# Swaps in a nanobody against a STAS domain-containing protein

The target, a STAS domain-containing protein: MTKVHSEHVDIVVSGTIKTIANAQTIKEAIRKTHEQHPDTIINLIIKDSFIITSSVIGYVIKSIEMDKIALHVNVGSEELYEMLEDMNLIDVMNVRKAYRCAKA

The starting nanobody, numbered sequentially rather than by an antibody scheme: QVQLQESGGGLVQPGGSLRLSCAASGFTLGKLLMYWVRQAPEKGLEWVSVIILVLDIAYYADSVKGRFTVSRDNAKNTLYLQMNSLKPEDAAQYYCAKKDYEDGRVVGLVRGQGTQVTVSS

A model of the two together, with the target as the first chain:
Amino acid sequence: MTKVHSEHVDIVVSGTIKTIANAQTIKEAIRKTHEQHPDTIINLIIKDSFIITSSVIGYVIKSIEMDKIALHVNVGSEELYEMLEDMNLIDVMNVRKAYRCAKA
Amino acid sequence: QVQLQESGGGLVQPGGSLRLSCAASGFTLGKLLMYWVRQAPEKGLEWVSVIILVLDIAYYADSVKGRFTVSRDNAKNTLYLQMNSLKPEDAAQYYCAKKDYEDGRVVGLVRGQGTQVTVSS
């Protein structure tokens, strides 16, 4: 599900990210959104999943580092956040926790 | 103290091969992202490869894809760049690098002194 705002575009992922099809859907959403909104920040919002495939992780990092896409990742699951933190990926993937009171 | 030292550059003919080394000290390559970058005269830095060590995955710039391959030796804390089918446009000073982050923002780039690759026709 894609939502567009004046300064950013949200890609909302519900459910568990565990299959090749799940991963492909997410990758395609990022690609299409960037093609349609090349100068806009893309927020990938992972609402529920406590896991993520290595292929999605790799694609996000490639998008940020090689394709220079302004991509941020917001995670709703503490388990997912801790997994990414244990892998030292929080900084490079621009990962945040989804908090109601998250301010500067 | 964190240091990176590149080596393995040299003079090669078009179509030739070289293997660059990047020896890391003061930190373990482990779970960090590492980069190969290059700089030709009168050009800015060009990102050659990003290496996601924790996943053992690498991505390459289109200009080198299929010709360059990264690898590592954990016992030696060393990253390698295998360069095959070299072209004159690959001539550059090559650096390995890592990014330093503070509060989720890049605050610096750590790289070595570089190693020169020259491709003569």

All structures and effects on binding described here are computed predictions, not laboratory measurements.

## CDR2 and its neighbours against the target helices

Design 1 makes the swaps V50T+Y101D in the starting nanobody, the first parent. Binder V50 rests against target E65 and M66, and binder Y101 against target D91 and V92. The design scores far below the parent, and no reliable complex emerges. Threonine may be too polar beside the methionine, and aspartate may be repelled by target D91.

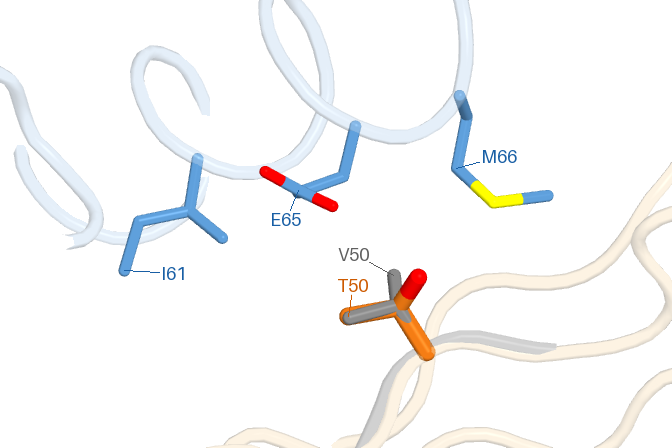
V50T laid onto the parent's pose, with the old side chain gray, the new one orange, and target I61, E65 and M66 blue. In every panel, a dashed line is a polar contact in that particular model; the text follows the consensus of the predictions, so the two can differ.

Design 2 is V54F+Y59F. Binder V54 touches target M87 and L89, while binder Y59 lies over target G58 and K62. The pair is predicted to bind much more weakly. Its placement is uncertain, so crowding at position 54 and the missing hydroxyl at 59 remain guesses.

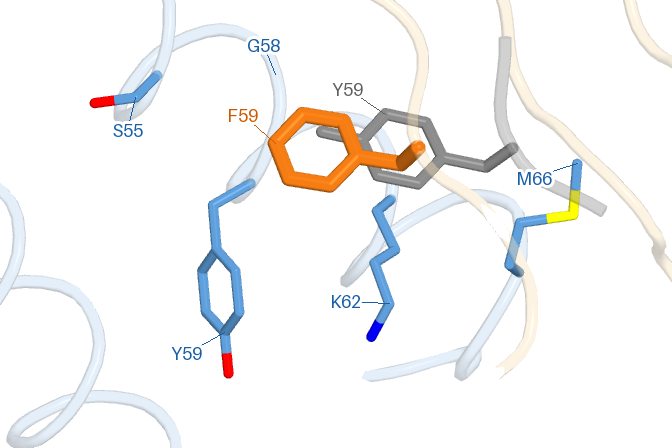
Binder Y59F with target S55, G58, Y59, K62 and M66.

In design 3, L55I+Y59D, the same tyrosine changes along with a leucine that meets target S54, I57 and M87. It comes out far behind in the prediction, without a dependable pose. Isoleucine branches closer to the backbone and aspartate is short, so either could leave target surface uncovered.

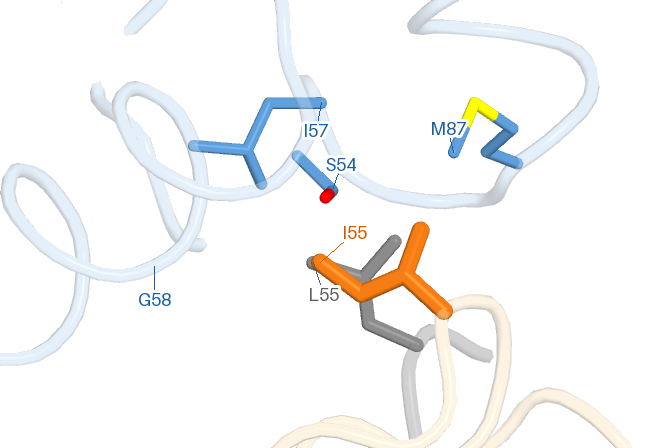
L55I with target S54, I57, G58 and M87.

Design 4 carries L33I+Y59E. Binder L33 sits against target I61 and V92, and binder Y59 against target G58 and K62. This design scores above the parent and replaces it. Binder I33 keeps only the V92 contact, and E59 keeps both of the tyrosine's partners. Elsewhere, binder V54 leaves target L89 and binder Y101 leaves target V92. Glutamate may suit the positive K62, although no salt bridge appears and neither swap is tested alone.

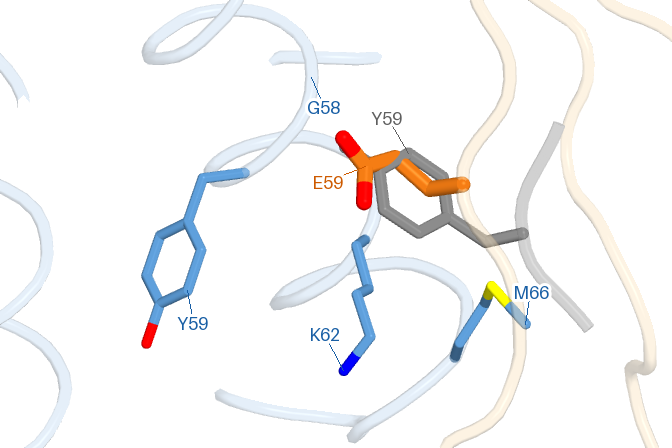
Binder Y59E with target G58, Y59, K62 and M66.

## CDR1 and the loops beside it

Design 5 introduces K31I+L55W. Binder K31 hydrogen-bonds to the backbone of target D86, and L55 leans on target I57 and M87. The result falls far behind in the prediction. I31 finds no lasting partner, while W55 covers target S54, I57 and M87. New contacts form, including a backbone hydrogen bond from binder V106 to target D91, but binder I33 loses target V92 and binder Y35 loses its hydrogen bond to target E65. The missing amine or the bulky ring may shift the whole interface.

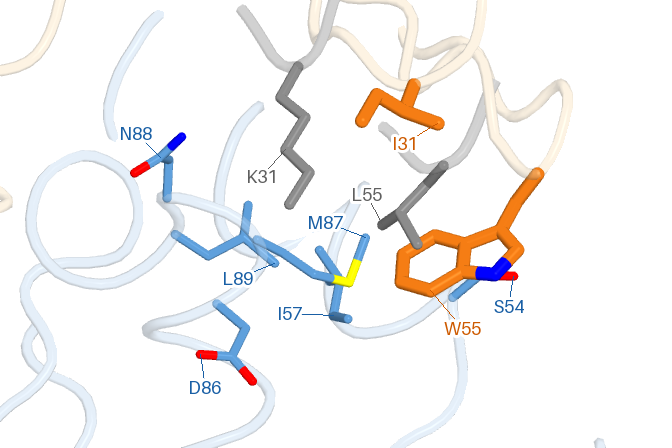
L55W+K31I with target S54, I57, D86, M87, N88 and L89.

Design 6, I33V+E102R, trims a side chain touching target V92 and reverses the charge of a CDR3 residue with no stable target contact. It is predicted to bind more tightly and becomes the parent. V33 still meets V92, R102 remains unengaged, and the hydrogen bond from binder Y35 to target E65 is lost. These contacts do not explain the gain, though a more positive CDR3 might suit the area around acidic target D91.

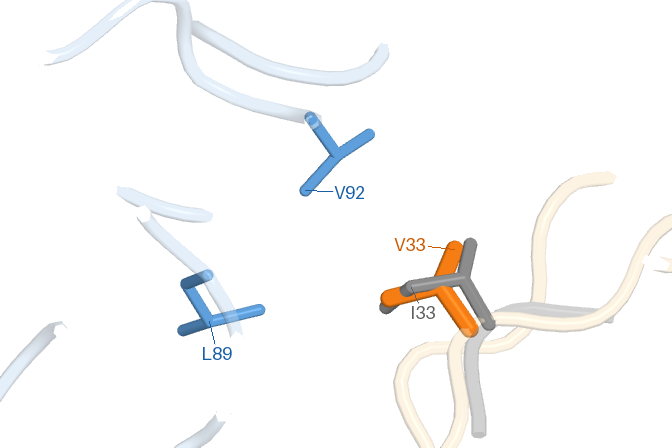
I33V with target L89 and V92.

Design 7 applies L55V+I57N in CDR2. Binder L55 reaches target S54, I57 and M87, and the binder's own I57 touches target S54. It scores below the parent. V55 no longer reaches M87, and N57 only grazes target S54 and G58, although binder V54 regains target L89. Reduced nonpolar coverage is a plausible cause.

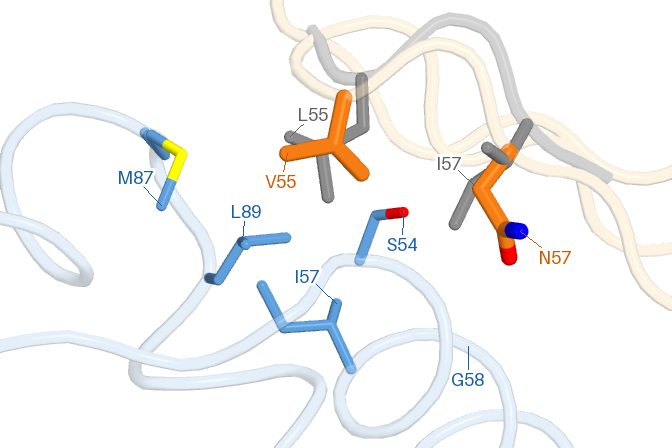
Binder L55V+I57N with target S54, I57, G58, M87 and L89.

Design 8 changes CDR3 with K99R+Y101L. Binder K99 forms a salt bridge with target E65, and Y101 rests on target D91. The prediction puts it behind the parent. R99 keeps the bridge, but L101 hardly reaches D91. The lost ring contact is the more visible explanation, though arginine could also fit less well.

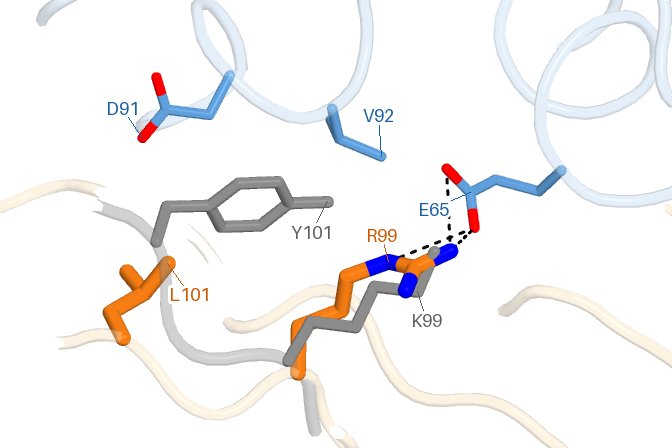
Y101L+K99R with target E65, D91 and V92.

Design 9, K31E+V54I, alters the lysine bonded to the target D86 backbone and the valine against target M87. It is predicted to bind more weakly. I54 retains M87 and binder V50 picks up target M66, but E31 merely brushes target M87 and N88. Glutamate cannot donate a hydrogen bond to a backbone carbonyl, and its charge probably sits poorly near D86.

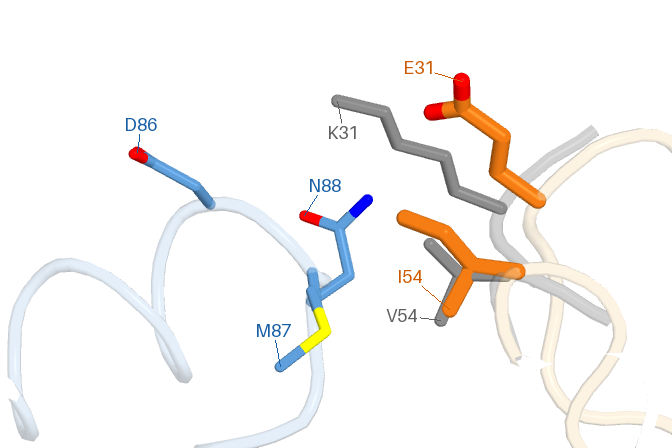
V54I+K31E with target D86, M87 and N88.

## Around target K62 and E65

Design 10 is V33I+Y35K, both in CDR1, where V33 contacts target V92 and Y35 lies against target E65. It scores far below the parent. I33 keeps V92, K35 adds a salt bridge to E65, and binder W47 and V50 gain target M66. Binder D62, however, loses its salt bridge to target K62, while also moving away from the like-charged target D67. The new ion pair may not repay the loss of a ring, especially as binder K99 already pairs with E65 in the parent.

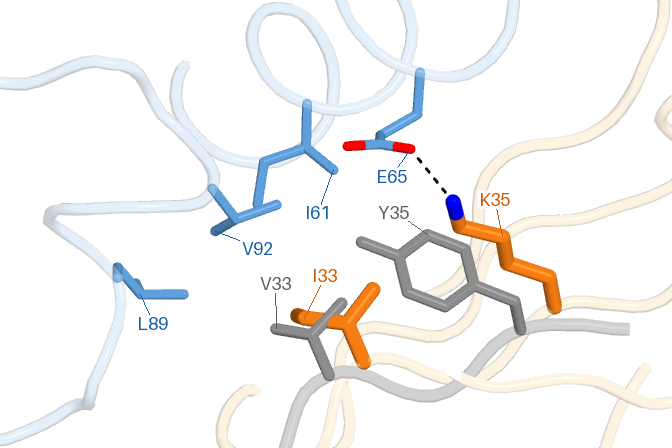
V33I+Y35K with target I61, E65, L89 and V92.

Design 11 combines K31E+E59Y. In the parent, K31 bonds to the target D86 backbone and E59 covers target G58 and K62. Much weaker binding is predicted. Binder Y59 keeps both contacts and adds a hydrogen bond to the backbone of target Y59. E31 again loses the D86 bond, and among other shifts the bridge from binder D62 to target K62 disappears. Since design 9 shares K31E, suspicion falls on that swap.

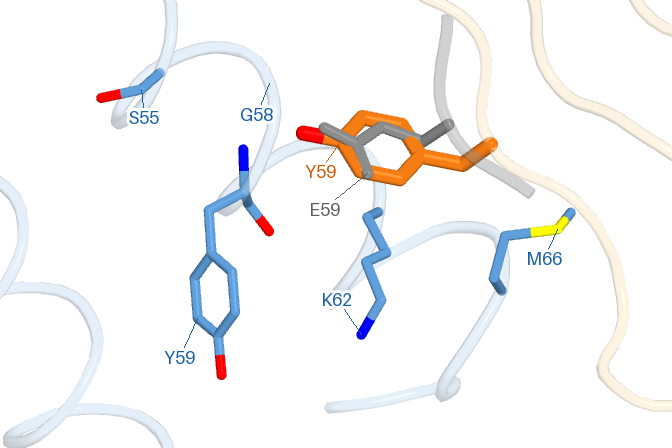
Binder E59Y with target S55, G58, Y59, K62 and M66.

Design 12, Y35F+Y101N, replaces tyrosines that lie against target E65 and D91, respectively. It comes out far behind in the prediction and cannot be placed reliably. Phenylalanine removes a possible hydrogen-bond donor and asparagine removes a broad ring, so either may contribute.

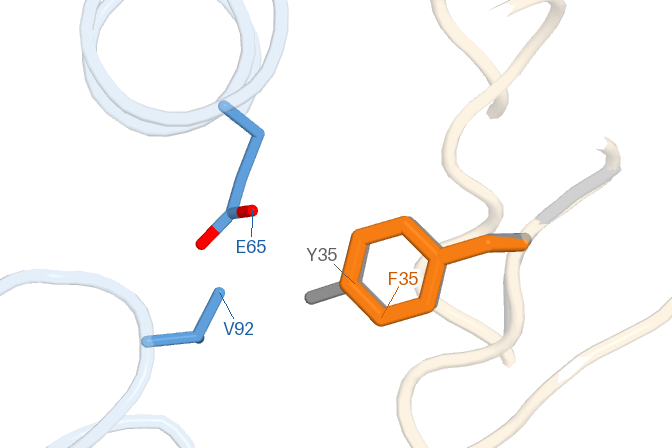
Y35F laid onto the parent's pose, with target E65 and V92.

## CDR3 and target D91

Design 13 makes K99I+G104H. Binder K99 pairs with target E65, while G104 only skims target D91. The design scores far below the parent. H104 gains a hydrogen bond to D91, and binder W47 and V50 meet target M66, but I99 scarcely touches E65. Losing the salt bridge probably outweighs these additions, because covering a carboxylate without a counter-charge is costly.

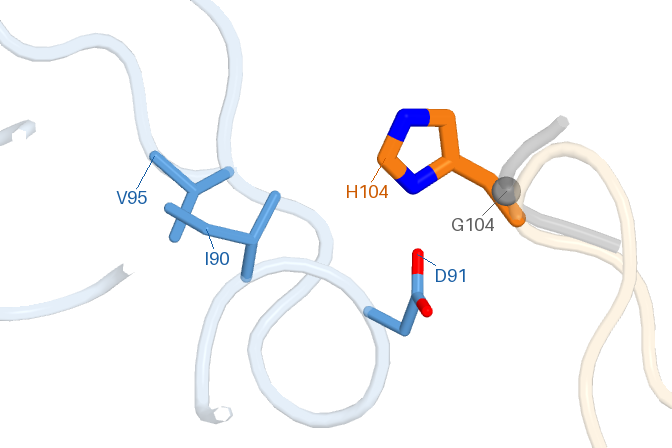
G104H with target I90, D91 and V95.

In design 14, Y101D+G104R, both old residues face target D91, the tyrosine closely and the glycine marginally. It is predicted to bind more weakly. D101 has no persistent contact, and R104 makes only a glancing one, with no salt bridge. Binder Y35 regains its bond to target E65 and V50 gains target M66, but these apparently do not offset replacing a ring with an acid near D91.

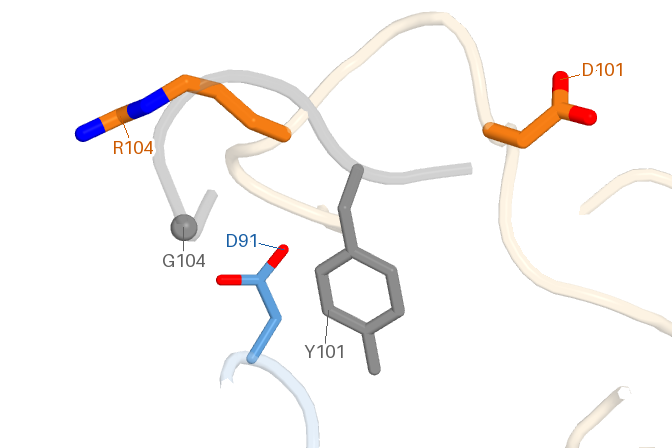
Y101D+G104R by target D91, with the parent laid onto the new pose.

## CDR1 and CDR2 across the nonpolar patch

Design 15 is V33W+E59Y, changing the valine on target V92 and the glutamate over target G58 and K62. It lands far behind in the prediction, with no trustworthy pose. The starting nanobody docks with tyrosine at 59, so the likelier problem is a tryptophan too large for position 33.

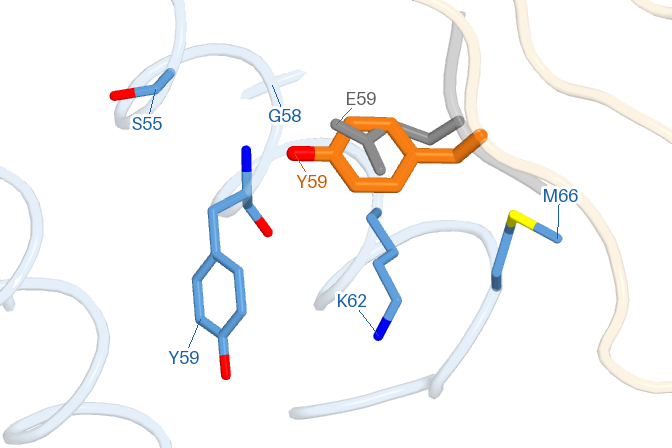
Binder E59Y beside target S55, G58, Y59, K62 and M66.

Design 16 is L32G+E59Y. Binder L32 has no regular target partner, and E59 lies on target G58 and K62. This one comes out ahead in the prediction and becomes the parent. G32 forms a backbone-to-backbone hydrogen bond with target M87, and neighbouring K31 settles against target D86, M87 and N88. Binder Y59 keeps the glutamate's contacts, while binder V50, L55 and I57 lose target I61, M87 and S54, respectively. Glycine's flexibility may let CDR1 approach more closely. E59Y also occurs in designs 11 and 15, which points toward L32G, though that swap is never tested alone.

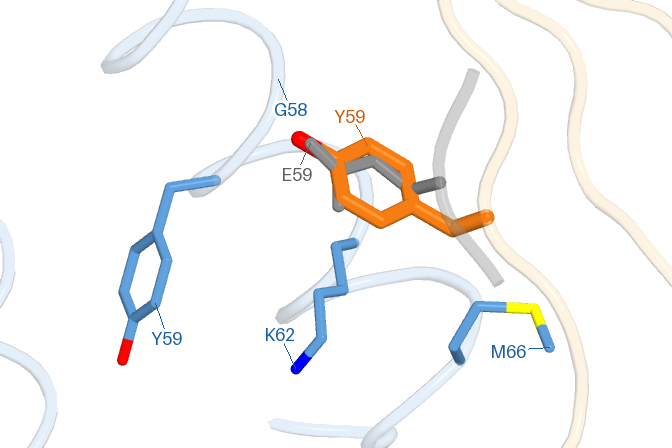
Binder E59Y with target G58, Y59, K62 and M66.

Design 17, I52D+K99N, changes the isoleucine against target I61 and the lysine paired with target E65. It is predicted to bind far more weakly, and no clear pose results. A charge against a nonpolar side chain and the removal of a salt bridge are both plausible causes.

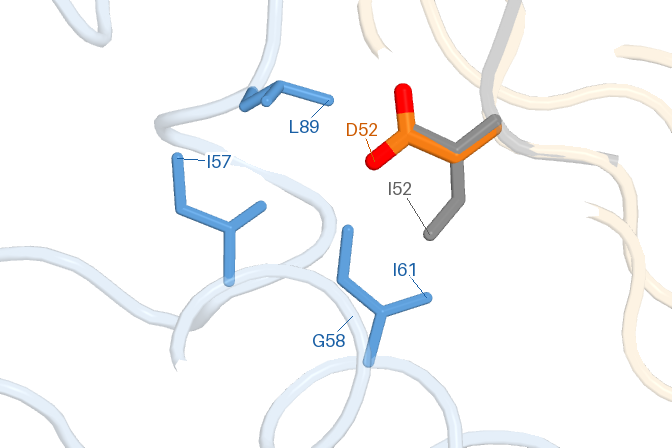
I52D laid onto the parent's pose, with target I57, G58, I61 and L89.

Design 18 carries V50N+L55S. Binder V50 contacts target E65 and M66, and L55 contacts target S54 and I57. It scores far below the parent, with its placement unresolved. Both swaps make CDR2 more polar, probably reducing the benefit of burying it against the target.

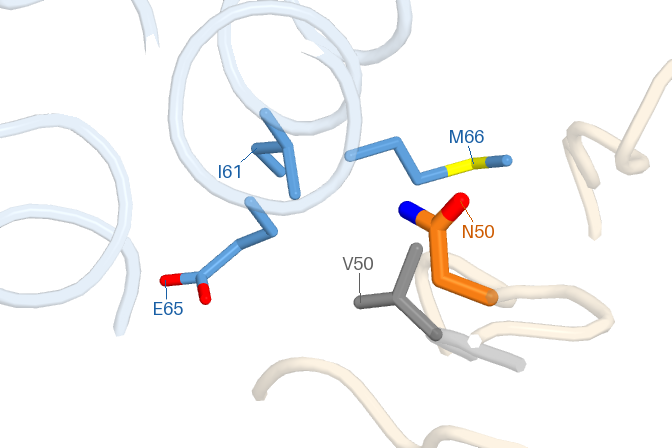
V50N with target I61, E65 and M66.

Design 19, L55W+Y101M, replaces the leucine on target S54 and I57 and the tyrosine on target D91. It comes out behind in the prediction. W55 adds target M87 and M101 holds D91, but binder K31 loses M87, and binder V50 trades target E65 for I61. Tryptophan may disturb CDR1's fit near M87, or methionine may be a poor substitute for the ring.

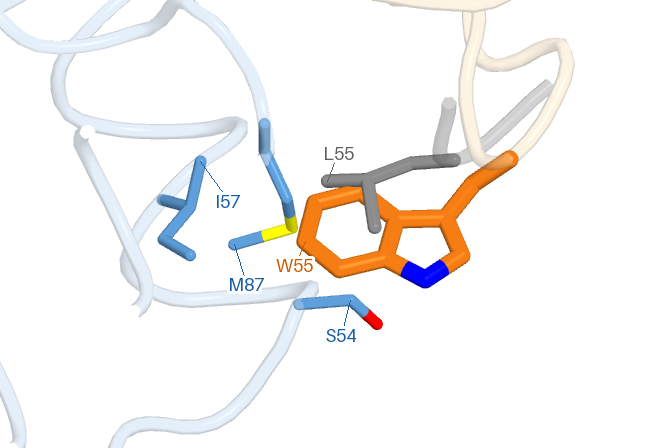
L55W with target S54, I57 and M87.

## The whole interface

Design 16 is the best overall and scores far above the start. Its net swaps are L32G+L33V+E102R, since position 59 returns to tyrosine.

Its sequence: QVQLQESGGGLVQPGGSLRLSCAASGFTLGKGVMYWVRQAPEKGLEWVSVIILVLDIAYYADSVKGRFTVSRDNAKNTLYLQMNSLKPEDAAQYYCAKKDYRDGRVVGLVRGQGTQVTVSS

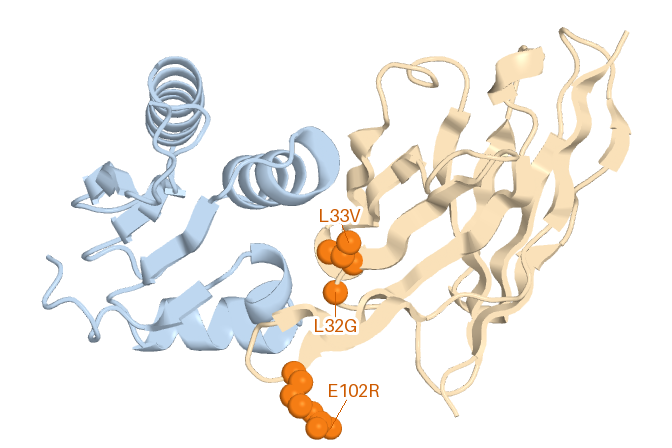
The final complex, with the target pale blue, the binder pale orange, and side chains that differ from the start as orange spheres.

The final interface is predicted with confidence, but every swap comes paired with another, so preferences at single positions are inferences.

In CDR1, the predictions favor lysine at 31 and glycine at 32, which hydrogen-bond to the target backbone at D86 and M87. They favor a small aliphatic residue at 33 against target I61 and V92. Target E65 is best served by a tyrosine at binder position 35, which hydrogen-bonds to it in the final model, and a salt-bridging lysine at 99.

In CDR2, they favor moderately sized nonpolar side chains: V50 on target E65 and M66, I52 on target I61, V54 on target M87, and L55 on target S54 and I57. Binder position 59 accommodates tyrosine or glutamate over target G58 and K62. In CDR3, tyrosine is preferred at 101 against target D91, while R102 is carried along without a steady contact.

The predictions disfavor acids at binder positions 31 and 101, polar replacements at 50, 52 and 55, large rings at 33, 54 and 55, and loss of the charge at 99. They favor keeping these established contacts over trading one away for a new hydrogen bond or salt bridge.